Mutational analysis of a nanobody designed against an IraD/Gp25-like domain-containing protein

The target was an IraD/Gp25-like domain-containing protein, with the sequence: MVTIKDPIIEIEAGTALDSTAKEVYRNLQVLYNTVAGEQALDRDFGIDASILDHPQENAKVLLVAEYVRKTERYEPRASVARVEWTAGQSQDGTMTPKVVIELV

The starting nanobody, numbered sequentially rather than by an antibody scheme, was: EVQLVESGGGVVQPGGSLRLSCAASGFTFSRRAMYWYRQAAGIERELIAAILSDGNAEYVDSVKGRFTISRDNSENTMYLQMNSLRAEDTGLYYCARFNRNYDGSSLDDLMIWGQGTLVTVSS

Here is the predicted structure of the unmutated complex.
Amino acid sequence: MVTIKDPIIEIEAGTALDSTAKEVYRNLQVLYNTVAGEQALDRDFGIDASILDHPQENAKVLLVAEYVRKTERYEPRASVARVEWTAGQSQDGTMTPKVVIELV
Amino acid sequence: EVQLVESGGGVVQPGGSLRLSCAASGFTFSRRAMYWYRQAAGIERELIAAILSDGNAEYVDSVKGRFTISRDNSENTMYLQMNSLRAEDTGLYYCARFNRNYDGSSLDDLMIWGQGTLVTVSS
């Protein structure tokens, strides 16, 4: 069984780290670390936790789609360029998504 | 107006190959992630592959190693190369993109879909 950790957010190399980039980074941290359904006024905000109930390979595809969709909806100044997967050092097979962001 | 049009479906024997195309218009294709879904009879549509704006791709386990998603941003077209086809790959194949105007009120509005192209794998 593989555990999928909270994502690491990386802004694409060569991007100026101005006030807009910092604001986008913070907004995505909130978005990606919120469980969808917890906001009564906007139940779509956040990441659907039920994705993690799927087998690992299918969960990866669904998570990529979820990060992309939620970024497009809630932070349109950013685009998900790719998601990279890093295995943790844990014996229980931990995987960490790295969500690489371009500013548009 | 956003439009997605699939083509390339057909009848093929097990072990055969098909290449599906999705022609896109009405949006900046090169900036948008694109998806392939499929629907077998009596089953809900299932996501099978995603391709991000930089060409990074992910696949569900059942197609990994057999299907390849790709995109040609200069032609506003996404492709699905399907190799080593099996009877269980039979179904209607849809290209899709998230509906940017989805407001959370109806799940029917989550995706913008093409019309679908039928793939039949039979001996």

All structures and changes in binding were predicted by computation, and none was measured.

The first variant carried Leu52→Ile in the binder's CDR2, where leucine lay against target Val64, Ala81 and Arg82. It was predicted to be a weaker binder than its parent, the starting design. No reliable complex emerged, so the cause was uncertain, although branching nearer the backbone may have fitted poorly.

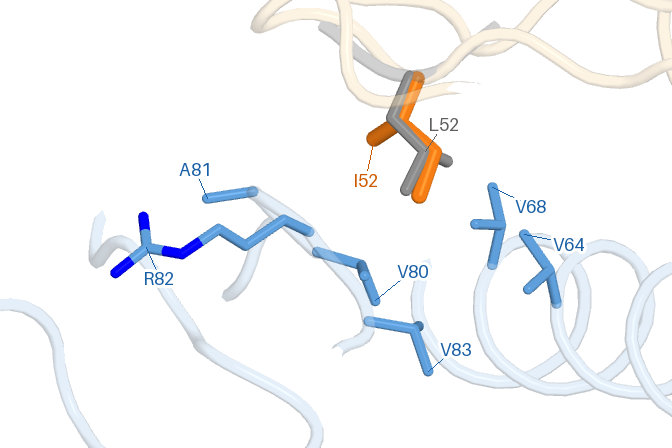
Leu52→Ile near target Val64, Ala81 and Arg82, with the old side chain gray, the new one orange and target residues blue. Dashes in these pictures mark polar contacts in a single prediction; the discussion ignores those that don't recur across predictions.

Ser53→Phe replaced the adjacent CDR2 residue, which only grazed target Ser79, Val80 and Ala81. In the model, it made the nanobody stickier toward the target, and the variant became the parent. The ring settled against those strand residues and target Glu102, while binder Glu58 gained contact with target Lys60. A less polar side chain probably suited this patch.

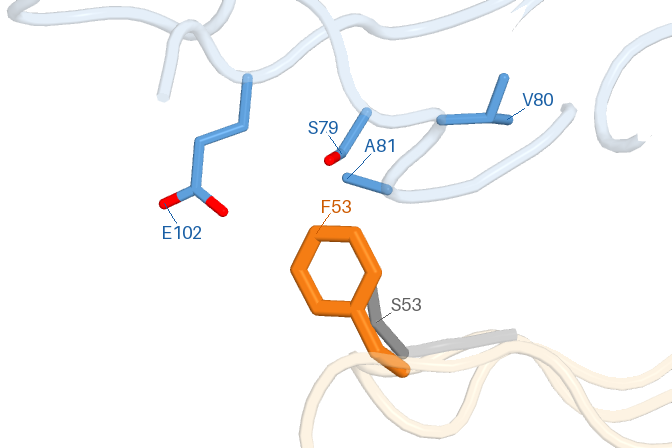
Ser53→Phe with target Ser79, Val80, Ala81 and Glu102.

Phe53→Trp/Phe98→Tyr altered that ring and another in CDR3, which rested on Ala65, Val68 and Arg69 of the target helix. With both adopted, the nanobody was expected to bind more loosely. Trp53 hydrogen-bonded to target Ser79 and the Val80 backbone, while Tyr98 bonded to the target's Ala65 backbone but no longer packed against Val68. The new bonds may not have repaid the cost of burying polar groups, though neither mutation could be blamed individually.

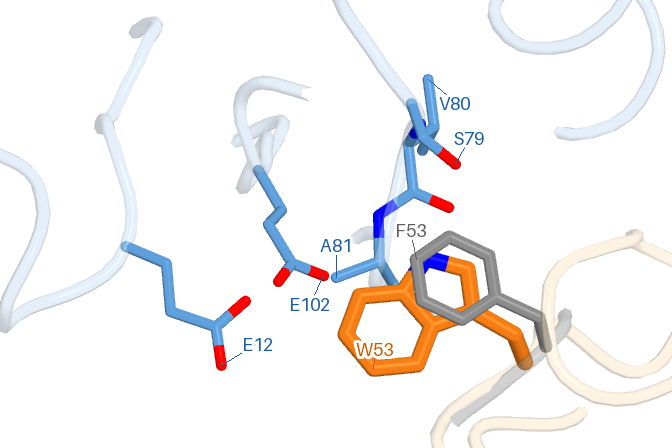
Phe53→Trp with target Ser79, Val80, Ala81 and Glu102.

Leu52→Tyr/Asp103→Trp changed the leucine, then touching target Val64, Val68, Ala81 and Arg82, and a CDR3 aspartate whose backbone hydrogen-bonded to target Arg73. Against the parent, this variant ranked far lower for predicted binding. It could not be placed reliably on the target, and either larger side chain might have crowded the interface.

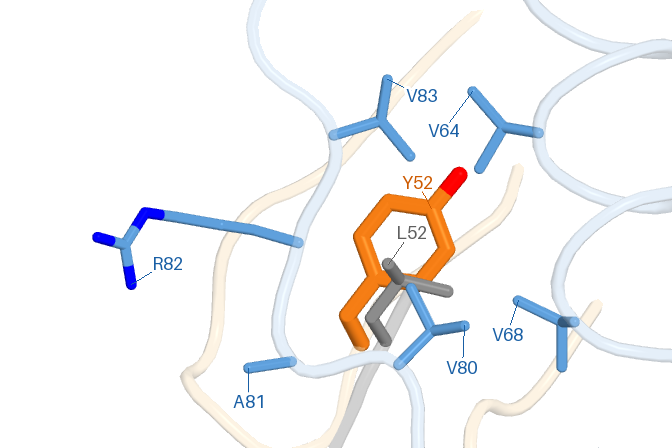
Leu52→Tyr with target Val64, Val68, Ala81 and Arg82.

Asp54→Phe/Phe98→Ile replaced a CDR2 aspartate salt-bridged to target Arg82, together with the CDR3 ring on the helix. The prediction classed the pair as strongly affinity-reducing. No dependable binding geometry was found, but removing both a complementary charge and a broad packing surface offered a plausible explanation.

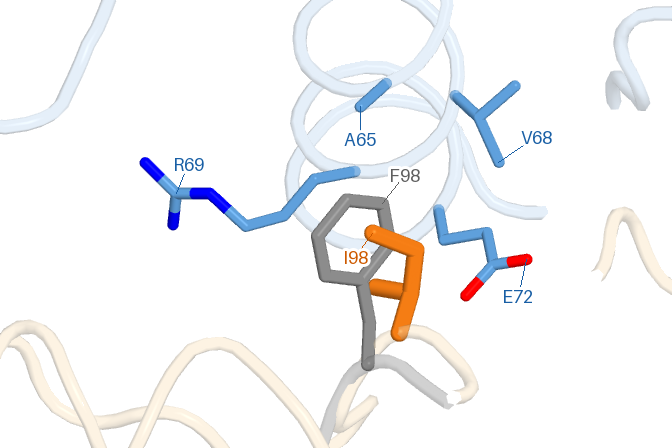
Phe98→Ile with target Ala65, Val68, Arg69 and Glu72.

Arg32→Tyr/Tyr102→Gln exchanged a CDR1 arginine salt-bridged to target Glu72 and a CDR3 tyrosine that skimmed target Asp44, Arg69 and Arg73. The computed effect was to leave binding about as it was, and the parent was retained. Tyr32 only brushed target Glu72, as Gln102 did target Arg73. Binder Leu52 and Glu58 also lost contact with target Val68 and Lys60, respectively, so these contacts and the salt bridge appeared dispensable.

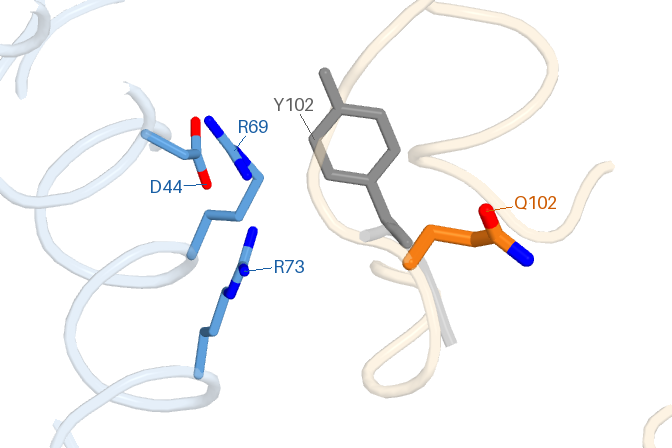
Tyr102→Gln with target Asp44, Arg69 and Arg73.

Tyr35→Phe/Ser105→Tyr involved a CDR1 tyrosine lying on target Ala65 and a CDR3 serine without a consistent target partner. The variant was predicted to be a stronger binder than the parent and succeeded it. Phe35 reached target Val68 as well as Ala65, although binder Leu52 lost its own contact with that valine. Tyr105 remained unengaged. Removing a hydroxyl beside nonpolar residues was a likely benefit, but the mutations were not tested separately.

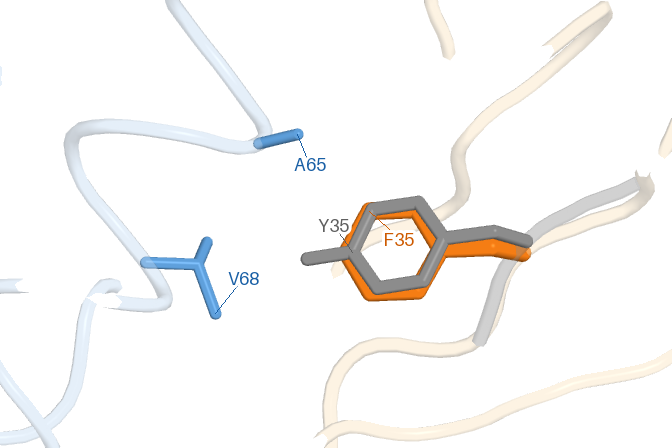
Tyr35→Phe with target Ala65 and Val68.

Glu58→Ile replaced a CDR2 glutamate that leaned on target Val61. It rendered the modelled nanobody less sticky toward the target. Isoleucine touched target Val61 and Val64, and binder Tyr102 reached target Arg69, but binder Ala33, Leu47 and Asp54 lost their packing against target Val68, Leu62 and Arg82, respectively. A local hydrophobic gain had apparently come at the expense of the wider fit.

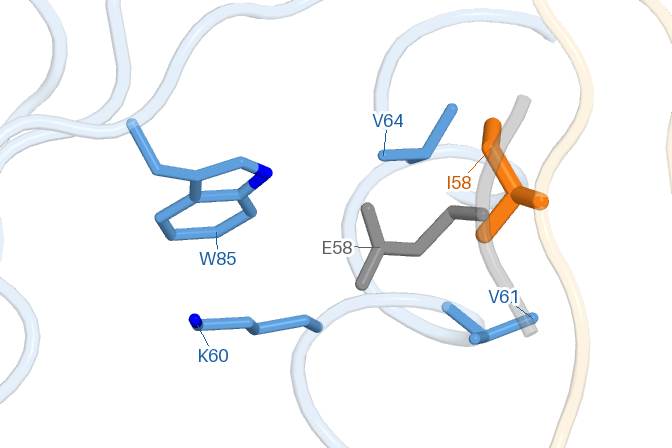
Glu58→Ile with target Lys60, Val61, Val64 and Trp85.

Arg100→Lys changed a CDR3 residue in marginal contact with target Glu72. With lysine in place, the nanobody was expected to bind much as before, and the mutation was not kept. The contact remained marginal, consistent with a peripheral site that accepted either positive side chain.

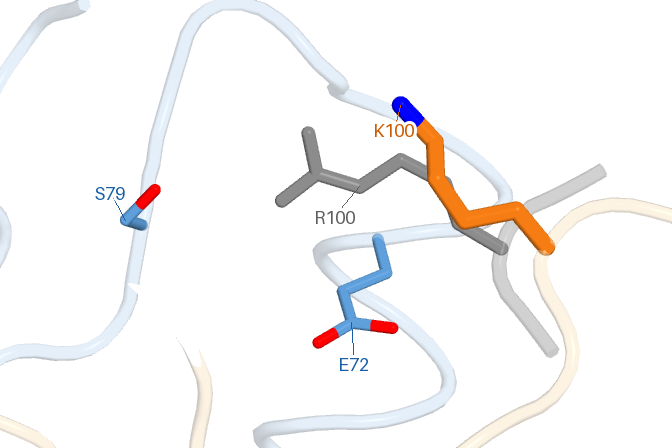
Arg100→Lys with target Glu72 and Ser79.

Tyr59→Pro/Phe98→Lys altered a CDR2 tyrosine lightly touching target Glu57 and Val61, and the ring covering target Ala65, Val68 and Arg69. Compared with the parent, it ranked far lower in computed binding. No trustworthy complex was obtained. Lysine would have brought positive charge to a nonpolar patch beside an arginine, while proline might have distorted the binder's backbone.

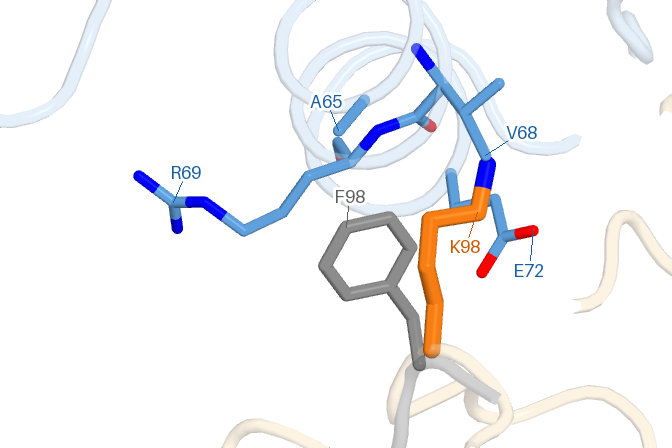
Phe98→Lys, laid onto the parent's pose, with target Ala65, Val68, Arg69 and Glu72.

Arg32→Tyr was then made alone, again replacing the salt-bridge partner of target Glu72. It was classed as roughly neutral for predicted affinity, and the parent stood. Tyr32 made no lasting contact, but binder Arg100 formed a salt bridge with the same glutamate, which may have compensated.

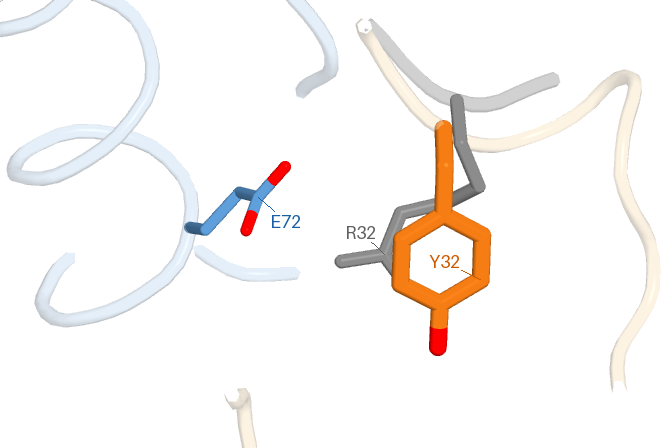
Arg32→Tyr with target Glu72.

Phe98→Leu changed only the CDR3 ring seated on target Ala65, Val68 and Arg69. Its modelled effect was to weaken binding. Leucine held the valine and arginine but lost the alanine, suggesting that hydrophobicity alone was insufficient and that the ring's reach across the helix mattered.

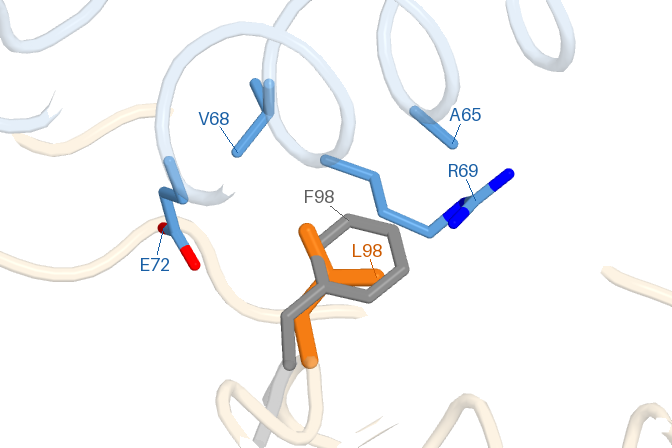
Phe98→Leu with target Ala65, Val68, Arg69 and Glu72.

Phe53→Ala replaced the ring lying against target Ser79, Val80, Ala81 and Glu102. The variant was essentially no different from the parent in predicted binding, and Phe53 was retained. Alanine scarcely reached target Val80 and Ala81, so the contacts did not explain the result. The earlier gain at this position may have owed more to removing serine's hydroxyl than to adding bulk.

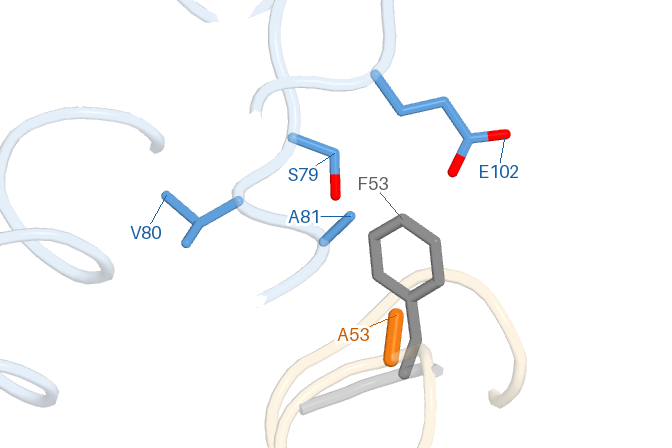
Phe53→Ala with target Ser79, Val80, Ala81 and Glu102.

Phe35→Asn exchanged the CDR1 ring that contacted target Ala65 and Val68. In the prediction, it left the nanobody far less sticky toward the target. The bound arrangement could not be established, but a small polar amide was presumably a poor substitute for either aromatic ring on this nonpolar surface.

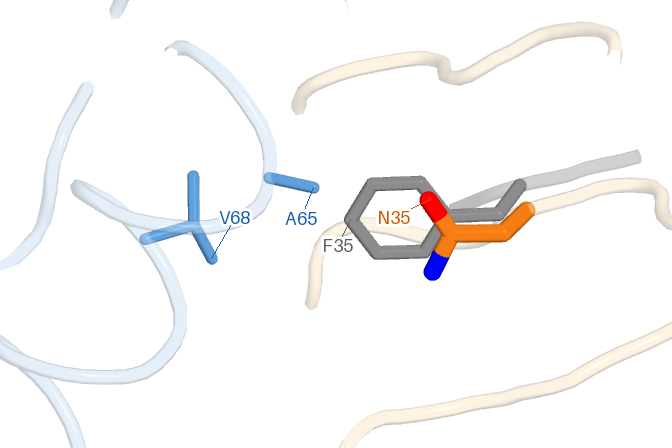
Phe35→Asn with target Ala65 and Val68.

Phe53→Ile/Tyr102→Gly changed the ring on target Ser79, Val80, Ala81 and Glu102, and a CDR3 tyrosine that by then had no persistent target contact. Once these were adopted, the nanobody was predicted to bind more tightly, and it became the parent. Ile53 packed against target Val80, Ala81 and Glu102, while binder Gly102 had no regular partner. A compact hydrophobic fit or a freer CDR3 could have contributed, but the contacts did not establish which.

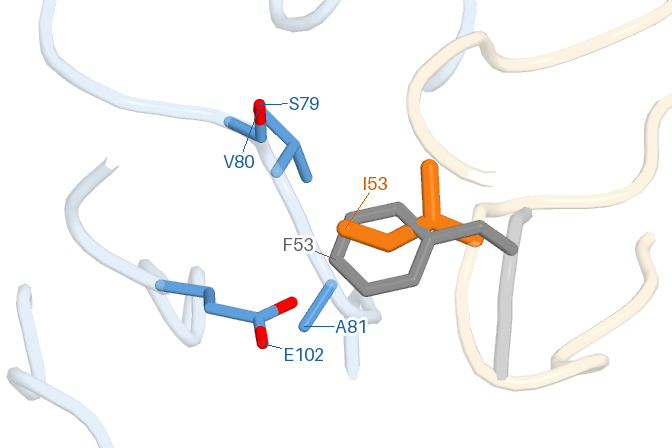
Phe53→Ile with target Ser79, Val80, Ala81 and Glu102.

Phe35→Tyr/Leu52→Phe altered the ring on target Ala65 and Val68 and the leucine among target Val64, Ala81, Arg82 and Val83. Set against the parent, it ranked far lower for predicted binding. Tyr35 lost target Val68, whereas Phe52 added target Val68 and Val80. However, binder Asp54 and Asn56 lost their hydrogen bonds to the backbone of target Ala81 and Val83, and the asparagine also left target Arg82. The larger residue at position 52 may have pried CDR2 from the strand, although the restored hydroxyl could also have contributed.

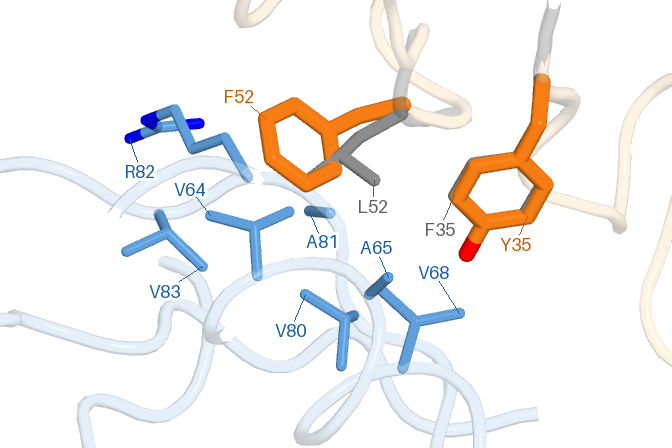
Leu52→Phe and Phe35→Tyr with target Val64, Ala65, Val68 and Val80 to Val83.

The best design overall carried Tyr35→Phe/Ser53→Ile/Tyr102→Gly/Ser105→Tyr. It had a confidently modelled interface and ranked far above the starting nanobody in predicted binding. Its sequence was: EVQLVESGGGVVQPGGSLRLSCAASGFTFSRRAMFWYRQAAGIERELIAAILIDGNAEYVDSVKGRFTISRDNSENTMYLQMNSLRAEDTGLYYCARFNRNGDGYSLDDLMIWGQGTLVTVSS

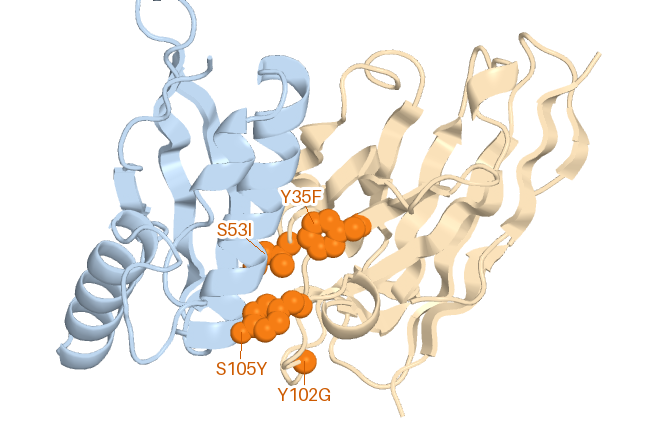
The final complex, with the target pale blue, the binder pale orange and side chains that differ from the start as orange spheres.

Taken together, the predictions favored a binder that covered the nonpolar face of the target helix at Val61, Val64, Ala65 and Val68 while hydrogen-bonding to the neighboring strand at Ala81 and Val83. On the helix, the preferred binder residues were phenylalanines at positions 35 and 98, with glutamate rather than isoleucine at 58. Along the strand, they were leucine at 52 and a nonpolar residue, not necessarily large, at 53. Binder Asp54 and Asn56 supplied the hydrogen bonds, and the aspartate also paired with target Arg82. Binder positions 32, 100 and 102 tolerated the changes tried. The predictions disfavored variants with aromatic or β-branched residues at 52, a small polar residue at 35, or any tested replacement of Phe98, and they did not reward added contacts that displaced the existing packing and backbone hydrogen bonds.